A nanobody against an eel chemokine domain

The starting design is a nanobody modelled with all three of its CDR loops against a chemokine interleukin-8-like domain-containing protein from eels (Anguilliformes). All structures and binding effects described here are computed, and none has been measured.

Target sequence: MHNIWKCTMLVILLACGITAQLSKLRRPNKGTISCCQSVSKMPITYGVTGYKQQKANGRCVDAIIFYTEKGEVCSHPEAHWVKKKMNEVPMIP

Starting nanobody: QVQLQESGGGLVQAGGSLRLSCTYSGQTSDIAGLGWFRQAPGKERETVATIDVVARTTQYADAVKGRFTISRDNAKDTVYLEMNSLKPEDTAVYYCASLSDDNPEYTFSNWGQGTQVTVSS

Modelled complex:
């Protein structure tokens, strides 16, 4: 019991730390205006449920923000797959 | 389609440096990513370094981190691999490849012919 608990807690702490570092580029902070300051043309290969548009403003760039199984993804509005995906999923208000 | 051509390979002594070049042409506006890959005799092809052409973020294999640098000259449609502190283990055929944003498989799918790098001990 205690050894399993300690191993589980240690793994969770390491995973949380690693996940936080890895997700800095992908997930907006809760409660703050998060905007895409950069975009990628790299395709999303996992489930997408919707999108919203972001117009350039200050440090924020023109972007299509996809809602995905793994969180929000900042995509280049002119990428071919992005235009196609926008026709396959709804725009989210 | 994107065409890629590597150059700059050759024979170099351990500890030496080499710069590989890869020129790309064709539908270059569709490129989402560029990368360098290598295949040593008797081994599987492995990723060496990649660059996201819009976000400009880079990724490196652990074995080359701190020694190799991927960079891009957009004006020349060229991607480079600067290789420093070369080791005999870096001996391989090096390939340049691109990932297009309209590729239905979403993988690196356009490949150069490769350039041989040989590091002597």
């Amino acid at each position: 019991m205690h050894n399993i608990w300690k191993c589980t807690m240690l793994v969770i702490l390491l995973a949380c730390g690693i996940t936080a570092q890895l997700s800095k580029l992908r997930r907006p902070n809760k409660g703050t205006i998060s905007c895409c300051q950069s975009v990628s043309k790299m395709p999303i290969t996992y489930g997408v449920t919707g999108y919203k548009q972001q117009k350039a403003n200050g440090r924020c760039v023109d972007a299509i923000i996809f809602y995905t199984e793994k969180g929000e993804v900042c995509s280049h509005p002119e990428a071919h797959w992005v235009k196609k995906k926008m026709n396959e999923v709804p725009m989210i208000p | 389609q994107v065409q890629l051509q590597e150059s700059g390979g050759g024979l170099v002594q351990a500890g030496g440096s080499l710069r590989l070049s890869c020129t790309y042409s064709g539908q270059t506006s569709d490129i989402a990513g560029l990368g360098w890959f290598r295949q040593a005799p008797g081994k599987e092809r492995e990723t060496v370094a990649t660059i996201d052409v819009v976000a400009r973020t880079t990724q490196y294999a652990d074995a080359v981190k701190g020694r190799f640098t991927i960079s891009r000259d957009n004006a020349k449609d060229t991607v480079y691999l600067e290789m420093n502190s070369l080791k005999p283990e870096d001996t391989a055929v090096y390939y340049c490849a691109s990932l297009s944003d309209d590729n239905p498989e979403y993988t690196f799918s356009n490949w150069g012919q490769g350039t041989q790098v040989t590091v002597s001990s």

Residues are numbered sequentially along each chain, without an antibody scheme. In CDR1, the Ser29 backbone hydrogen-bonds to target Lys41, and Ala32 lies against Lys41 and Met42. In CDR2, Asp52 hydrogen-bonds to target Ser40, while Val54 meets Val39, Lys41 and His76. In CDR3, Leu99 rests on target Met42 and Pro43, and Tyr106 on Pro43 and Thr45. Binder Asp101 and Asp102 both touch the target's helical His80, with Asp101 also contacting Ala79 and hydrogen-bonding to the histidine's side chain and backbone.

What does V54T do in CDR2? Predicted affinity falls. Valine touches target Val39, Lys41 and His76, but threonine keeps only Val39, and the pose shifts, bringing binder Asp52 against target Met42. Trading a methyl for a hydroxyl may weaken this nonpolar contact. The starting sequence remains the working design.

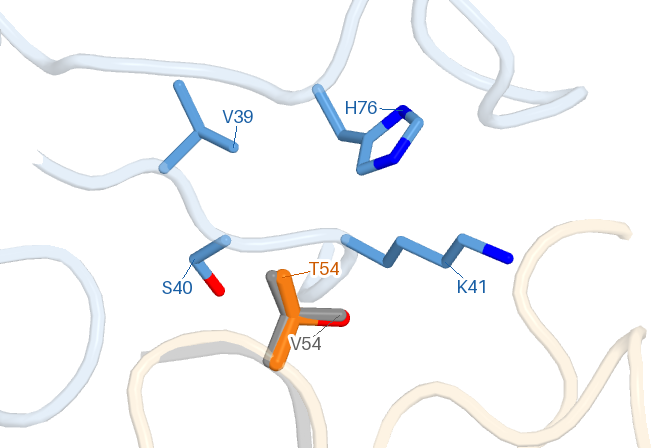
V54T near Val39, Ser40, Lys41 and His76, with the old side chain gray, the new one orange and target residues blue. Here and below, any dashes link polar atoms that lie close in one sampled model; the text goes by what most predictions agree on, which may be fewer bonds.

How does L99I fare in CDR3? This design is predicted to bind better and becomes the working design. Isoleucine meets the same target residues as leucine, Met42 and Pro43, so the contacts alone do not explain the gain. The pose shifts, perhaps because the side chain now branches closer to the backbone.

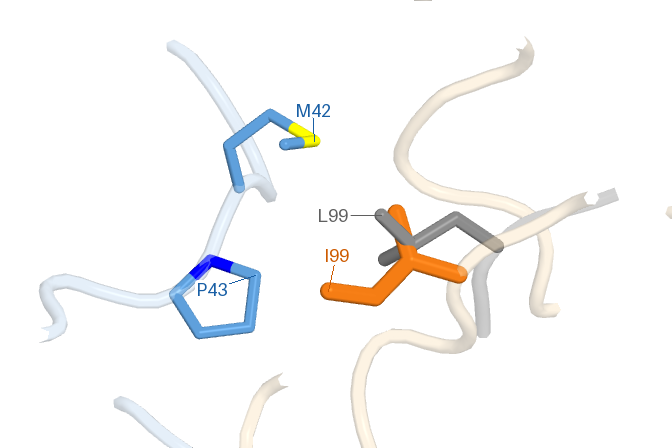
L99I beside target Met42 and Pro43.

What follows from Y106G, which removes an aromatic side chain? Predicted affinity rises, and the change is kept. The tyrosine, by now against target Pro43 and Trp81, gives way to a glycine that only grazes Pro43 and Thr45. As the pose shifts, binder Ile99 leaves Pro43 and binder Asp101 loses a salt bridge to target Lys41. Lost contacts hardly account for a gain, but less bulk or more flexibility may let CDR3 settle more comfortably.

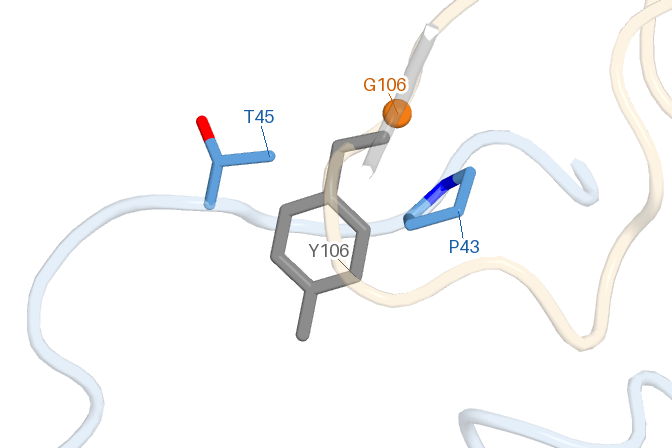
Y106G near target Pro43 and Thr45, with the old binder laid onto the new pose.

How does V54T behave in this background? Predicted affinity is about the same, and valine stays. Threonine again keeps target Val39 while giving up Lys41 and His76. The cost of a change evidently depends on the surrounding design.

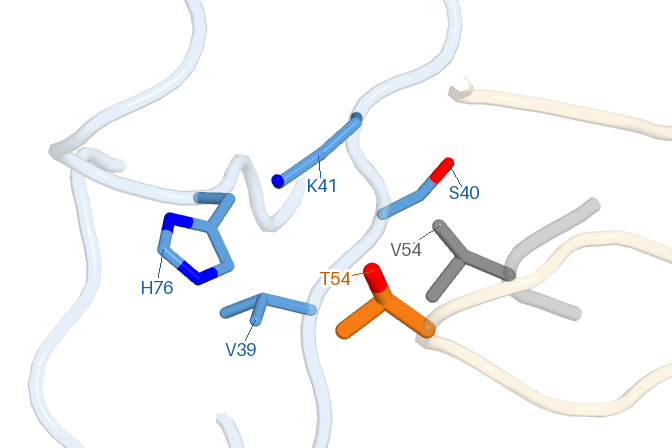
V54T among target Val39, Ser40, Lys41 and His76.

What comes of G33S in CDR1? The design is predicted to bind better, so serine joins the working design. Both residues merely brush target Met42, and no new contact explains the result. The pose does shift, and replacing a flexible glycine may steady the loop.

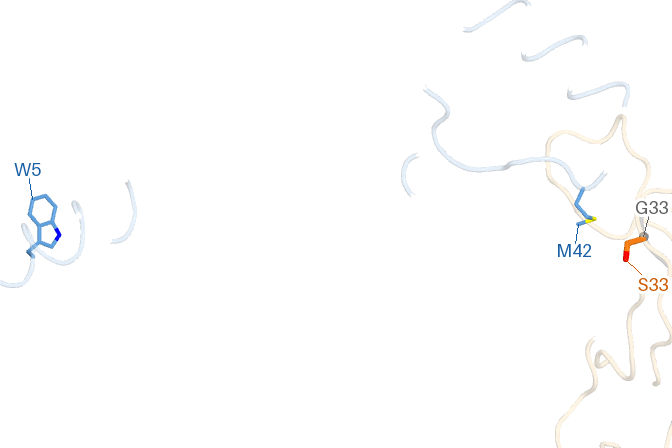
G33S with target Trp5 and Met42.

What if I99L restores the original leucine? Predicted affinity holds level, and isoleucine stays. Leucine reaches target Pro43 as well as Met42, where isoleucine now reaches only Met42. The extra contact brings no evident benefit, and isoleucine's earlier advantage does not show in this setting.

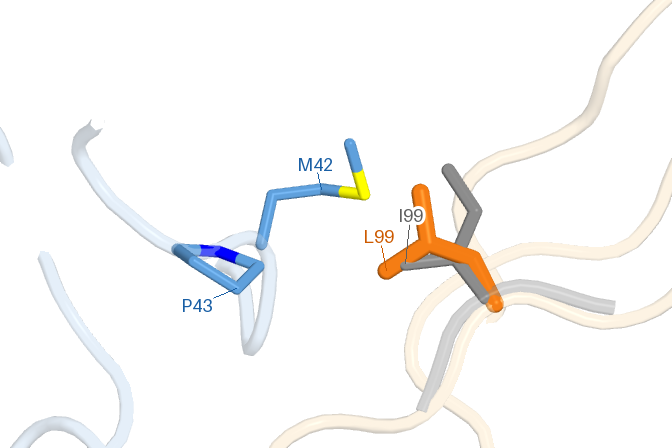
I99L next to target Met42 and Pro43.

What does A32W do in CDR1? Predicted affinity falls sharply, and the change is dropped. Alanine fits against target Lys41 and Met42, whereas with tryptophan the nanobody cannot be placed reliably at all. The likely reason is that a space suited to a methyl group cannot hold an indole ring.

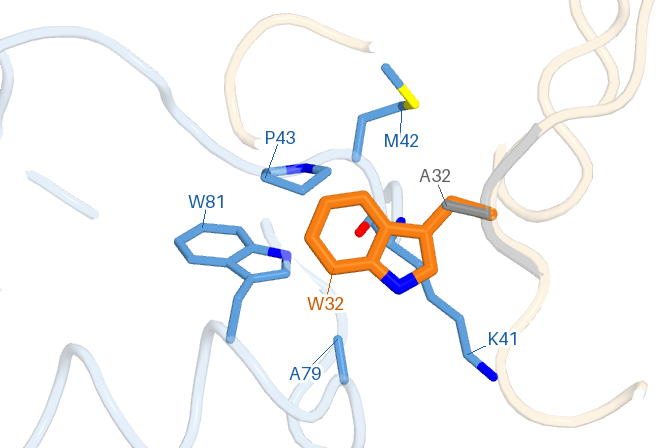
A32W laid onto the earlier pose, near target Lys41, Met42, Pro43, Ala79 and Trp81.

What is the effect of removing a charge with D102A? There is little change in predicted affinity, and aspartate is retained. Alanine still touches target His80, although neighbouring binder Asp101 loses its hydrogen bond to the His80 backbone. The carboxylate at 102 appears dispensable.

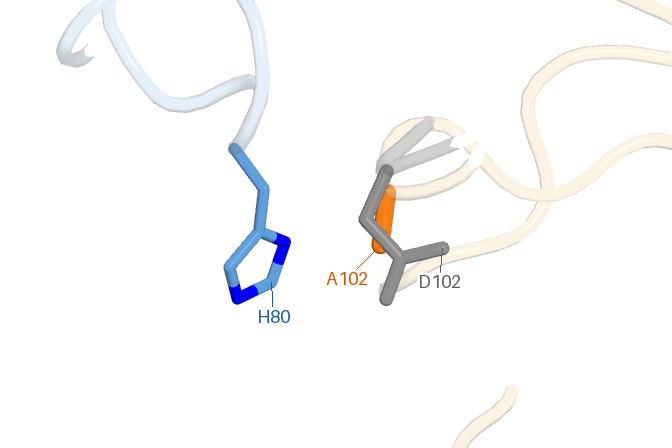
D102A beside target His80.

How does G106Q turn out? This design is predicted to bind worse, so glycine stays. Glycine only skims target Met42, Pro43 and Thr45, while glutamine lies against them and hydrogen-bonds to the Pro43 backbone. As with tyrosine, fuller contact does not help, which suggests a cost in crowding or loop shape.

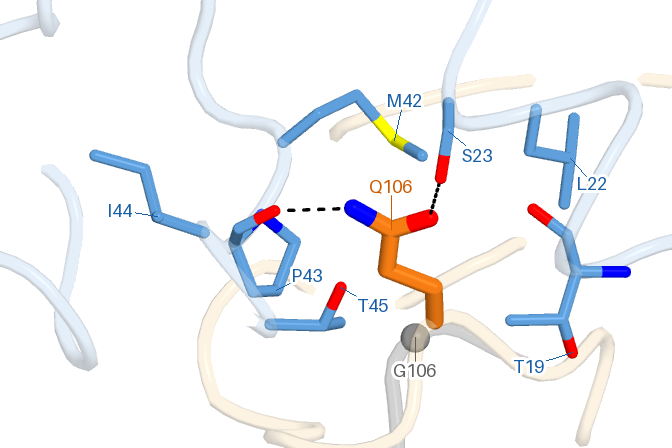
G106Q near target Met42, Pro43, Ile44 and Thr45, with the old binder laid onto the new pose.

What about S100T? Predicted affinity is essentially unchanged, and the working design keeps serine. Either residue has only a glancing contact with target Pro43, so the added methyl seems to find nothing to engage.

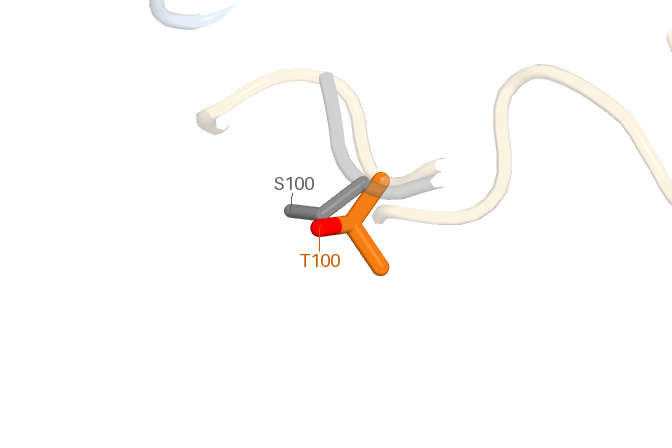
S100T, with no target residue close enough to be drawn.

What happens when E105L swaps an acid for a hydrophobic residue? The design is predicted to bind about as well, and the change is not adopted. Leucine, like glutamate, scarcely reaches target Thr45. This position is probably too peripheral for its chemistry to matter much.

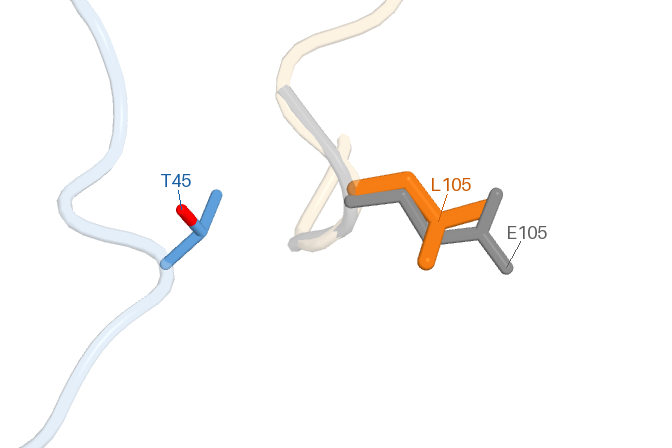
E105L near target Thr45.

How does adding a positive charge with S29R play out? Predicted affinity stays where it was, and serine remains. Both residues hydrogen-bond to target Lys41 through their own backbone, a contact that needs no particular side chain.

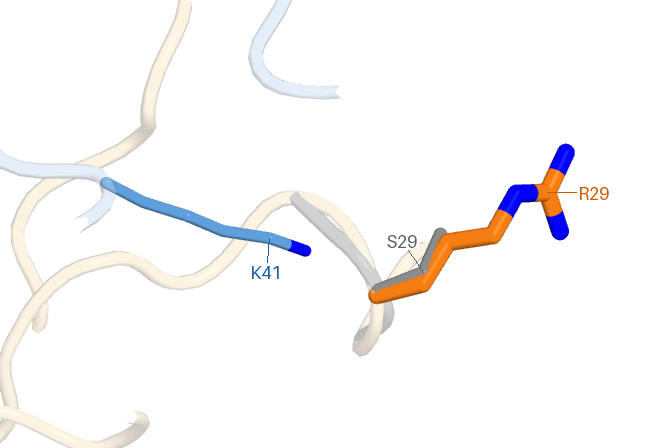
S29R beside target Lys41, with the old binder laid onto the new pose.

What does D101S do? The design is predicted to bind far worse and is set aside. In the working design, Asp101 lies against target Lys41, Ala79 and His80, hydrogen-bonds to the His80 side chain and backbone, and forms a backbone-to-backbone hydrogen bond with Trp81. Serine yields no trustworthy pose. Short and uncharged, it presumably cannot sustain that network.

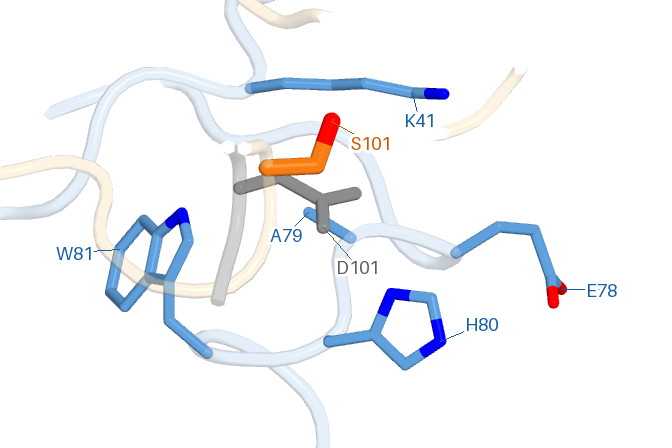
D101S laid onto the earlier pose, near target Lys41, Glu78, Ala79, His80 and Trp81.

Where does G106P lead? Predicted affinity falls, and glycine is kept. Proline presses against target Thr45, in place of glycine's faint contacts with Met42, Pro43 and Thr45. Binder Asp101 regains its salt bridge to target Lys41 but loses its hydrogen bond to the His80 backbone. Tyrosine, glutamine and proline all trail glycine, consistent with a need for minimal bulk or a freer backbone.

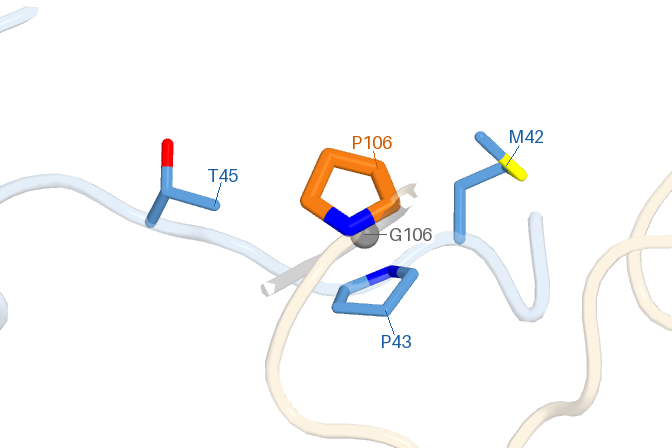
G106P with target Met42, Pro43 and Thr45.

How does D101N, an amide of similar size, compare? Predicted affinity drops steeply, and aspartate stays. No dependable pose emerges to replace aspartate's contacts with target Lys41, Ala79, His80 and Trp81. Since asparagine keeps the shape and fares badly like serine, the carboxylate itself probably matters, through its charge or its ability to accept hydrogen bonds at both oxygens.

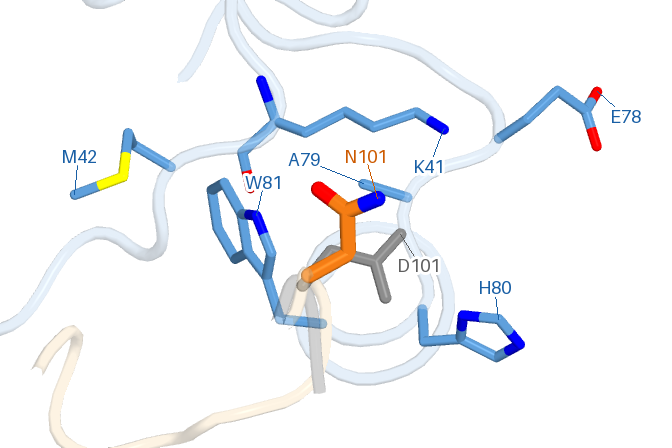
D101N laid onto the earlier pose, near target Lys41, Met42, Ala79, His80 and Trp81.

What results from shortening a side chain with I99V? Predicted affinity barely moves, and isoleucine is retained. Valine preserves the contact with target Met42, and binder Asp52 gains packing against target Ser40. In this background, any of the branched hydrophobic residues seems to serve.

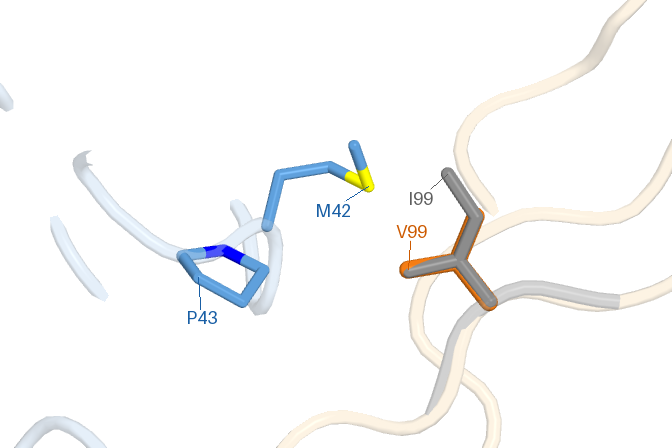
I99V beside target Met42 and Pro43.

What does the longer side chain of S33M bring? The design is predicted to bind much as before, so serine stays. Methionine rests against target Met42, which serine only brushes, without an evident return. That fits the idea that the earlier gain came from replacing glycine more than from touching the target.

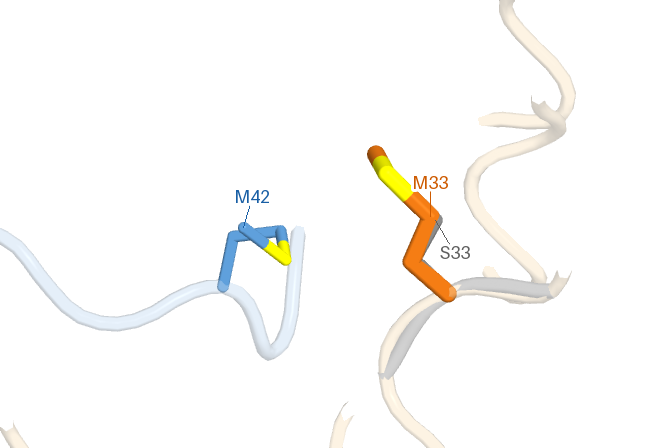
S33M next to target Met42, with the old binder laid onto the new pose.

The best design overall carries G33S, L99I and Y106G. It is predicted to bind far better than the start, with a confidently modelled interface.

Final nanobody: QVQLQESGGGLVQAGGSLRLSCTYSGQTSDIASLGWFRQAPGKERETVATIDVVARTTQYADAVKGRFTISRDNAKDTVYLEMNSLKPEDTAVYYCASISDDNPEGTFSNWGQGTQVTVSS

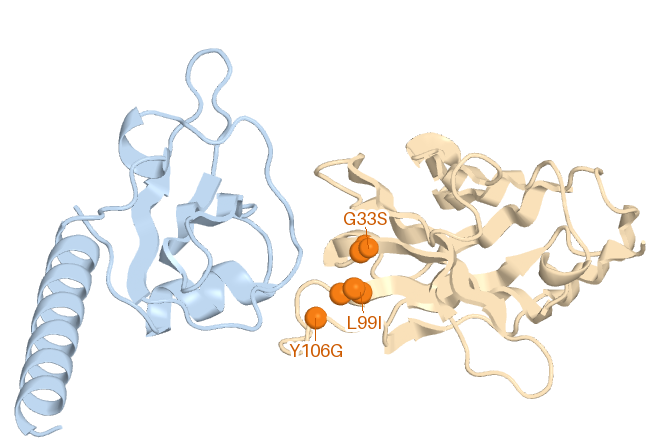
The final complex, with the target pale blue, the binder pale orange and side chains that differ from the start as orange spheres.

The predictions favor a binder that spans the target's Val39 to Met42 loop and the helical His80 and Trp81. The clearest needs are aspartate at binder position 101, hydrogen-bonding to His80 and through its backbone to Trp81, and a small residue such as alanine at 32, against Lys41 and Met42. A branched hydrophobic side chain suits 99, beside Met42, and valine is the safer choice at 54, against Val39, Lys41 and His76. The final model also has hydrogen bonds from binder Asp52 to Ser40 and from the backbones of binder Ser29 and Ala55 to Lys41 and Val39, respectively.

Glycine is favored at 106, and serine or methionine at 33, while 29, 100, 102 and 105 tolerate the changes tried. The predictions argue against a bulky ring at 32, a neutral replacement at 101, and adding a side chain at 106 simply to make more contact.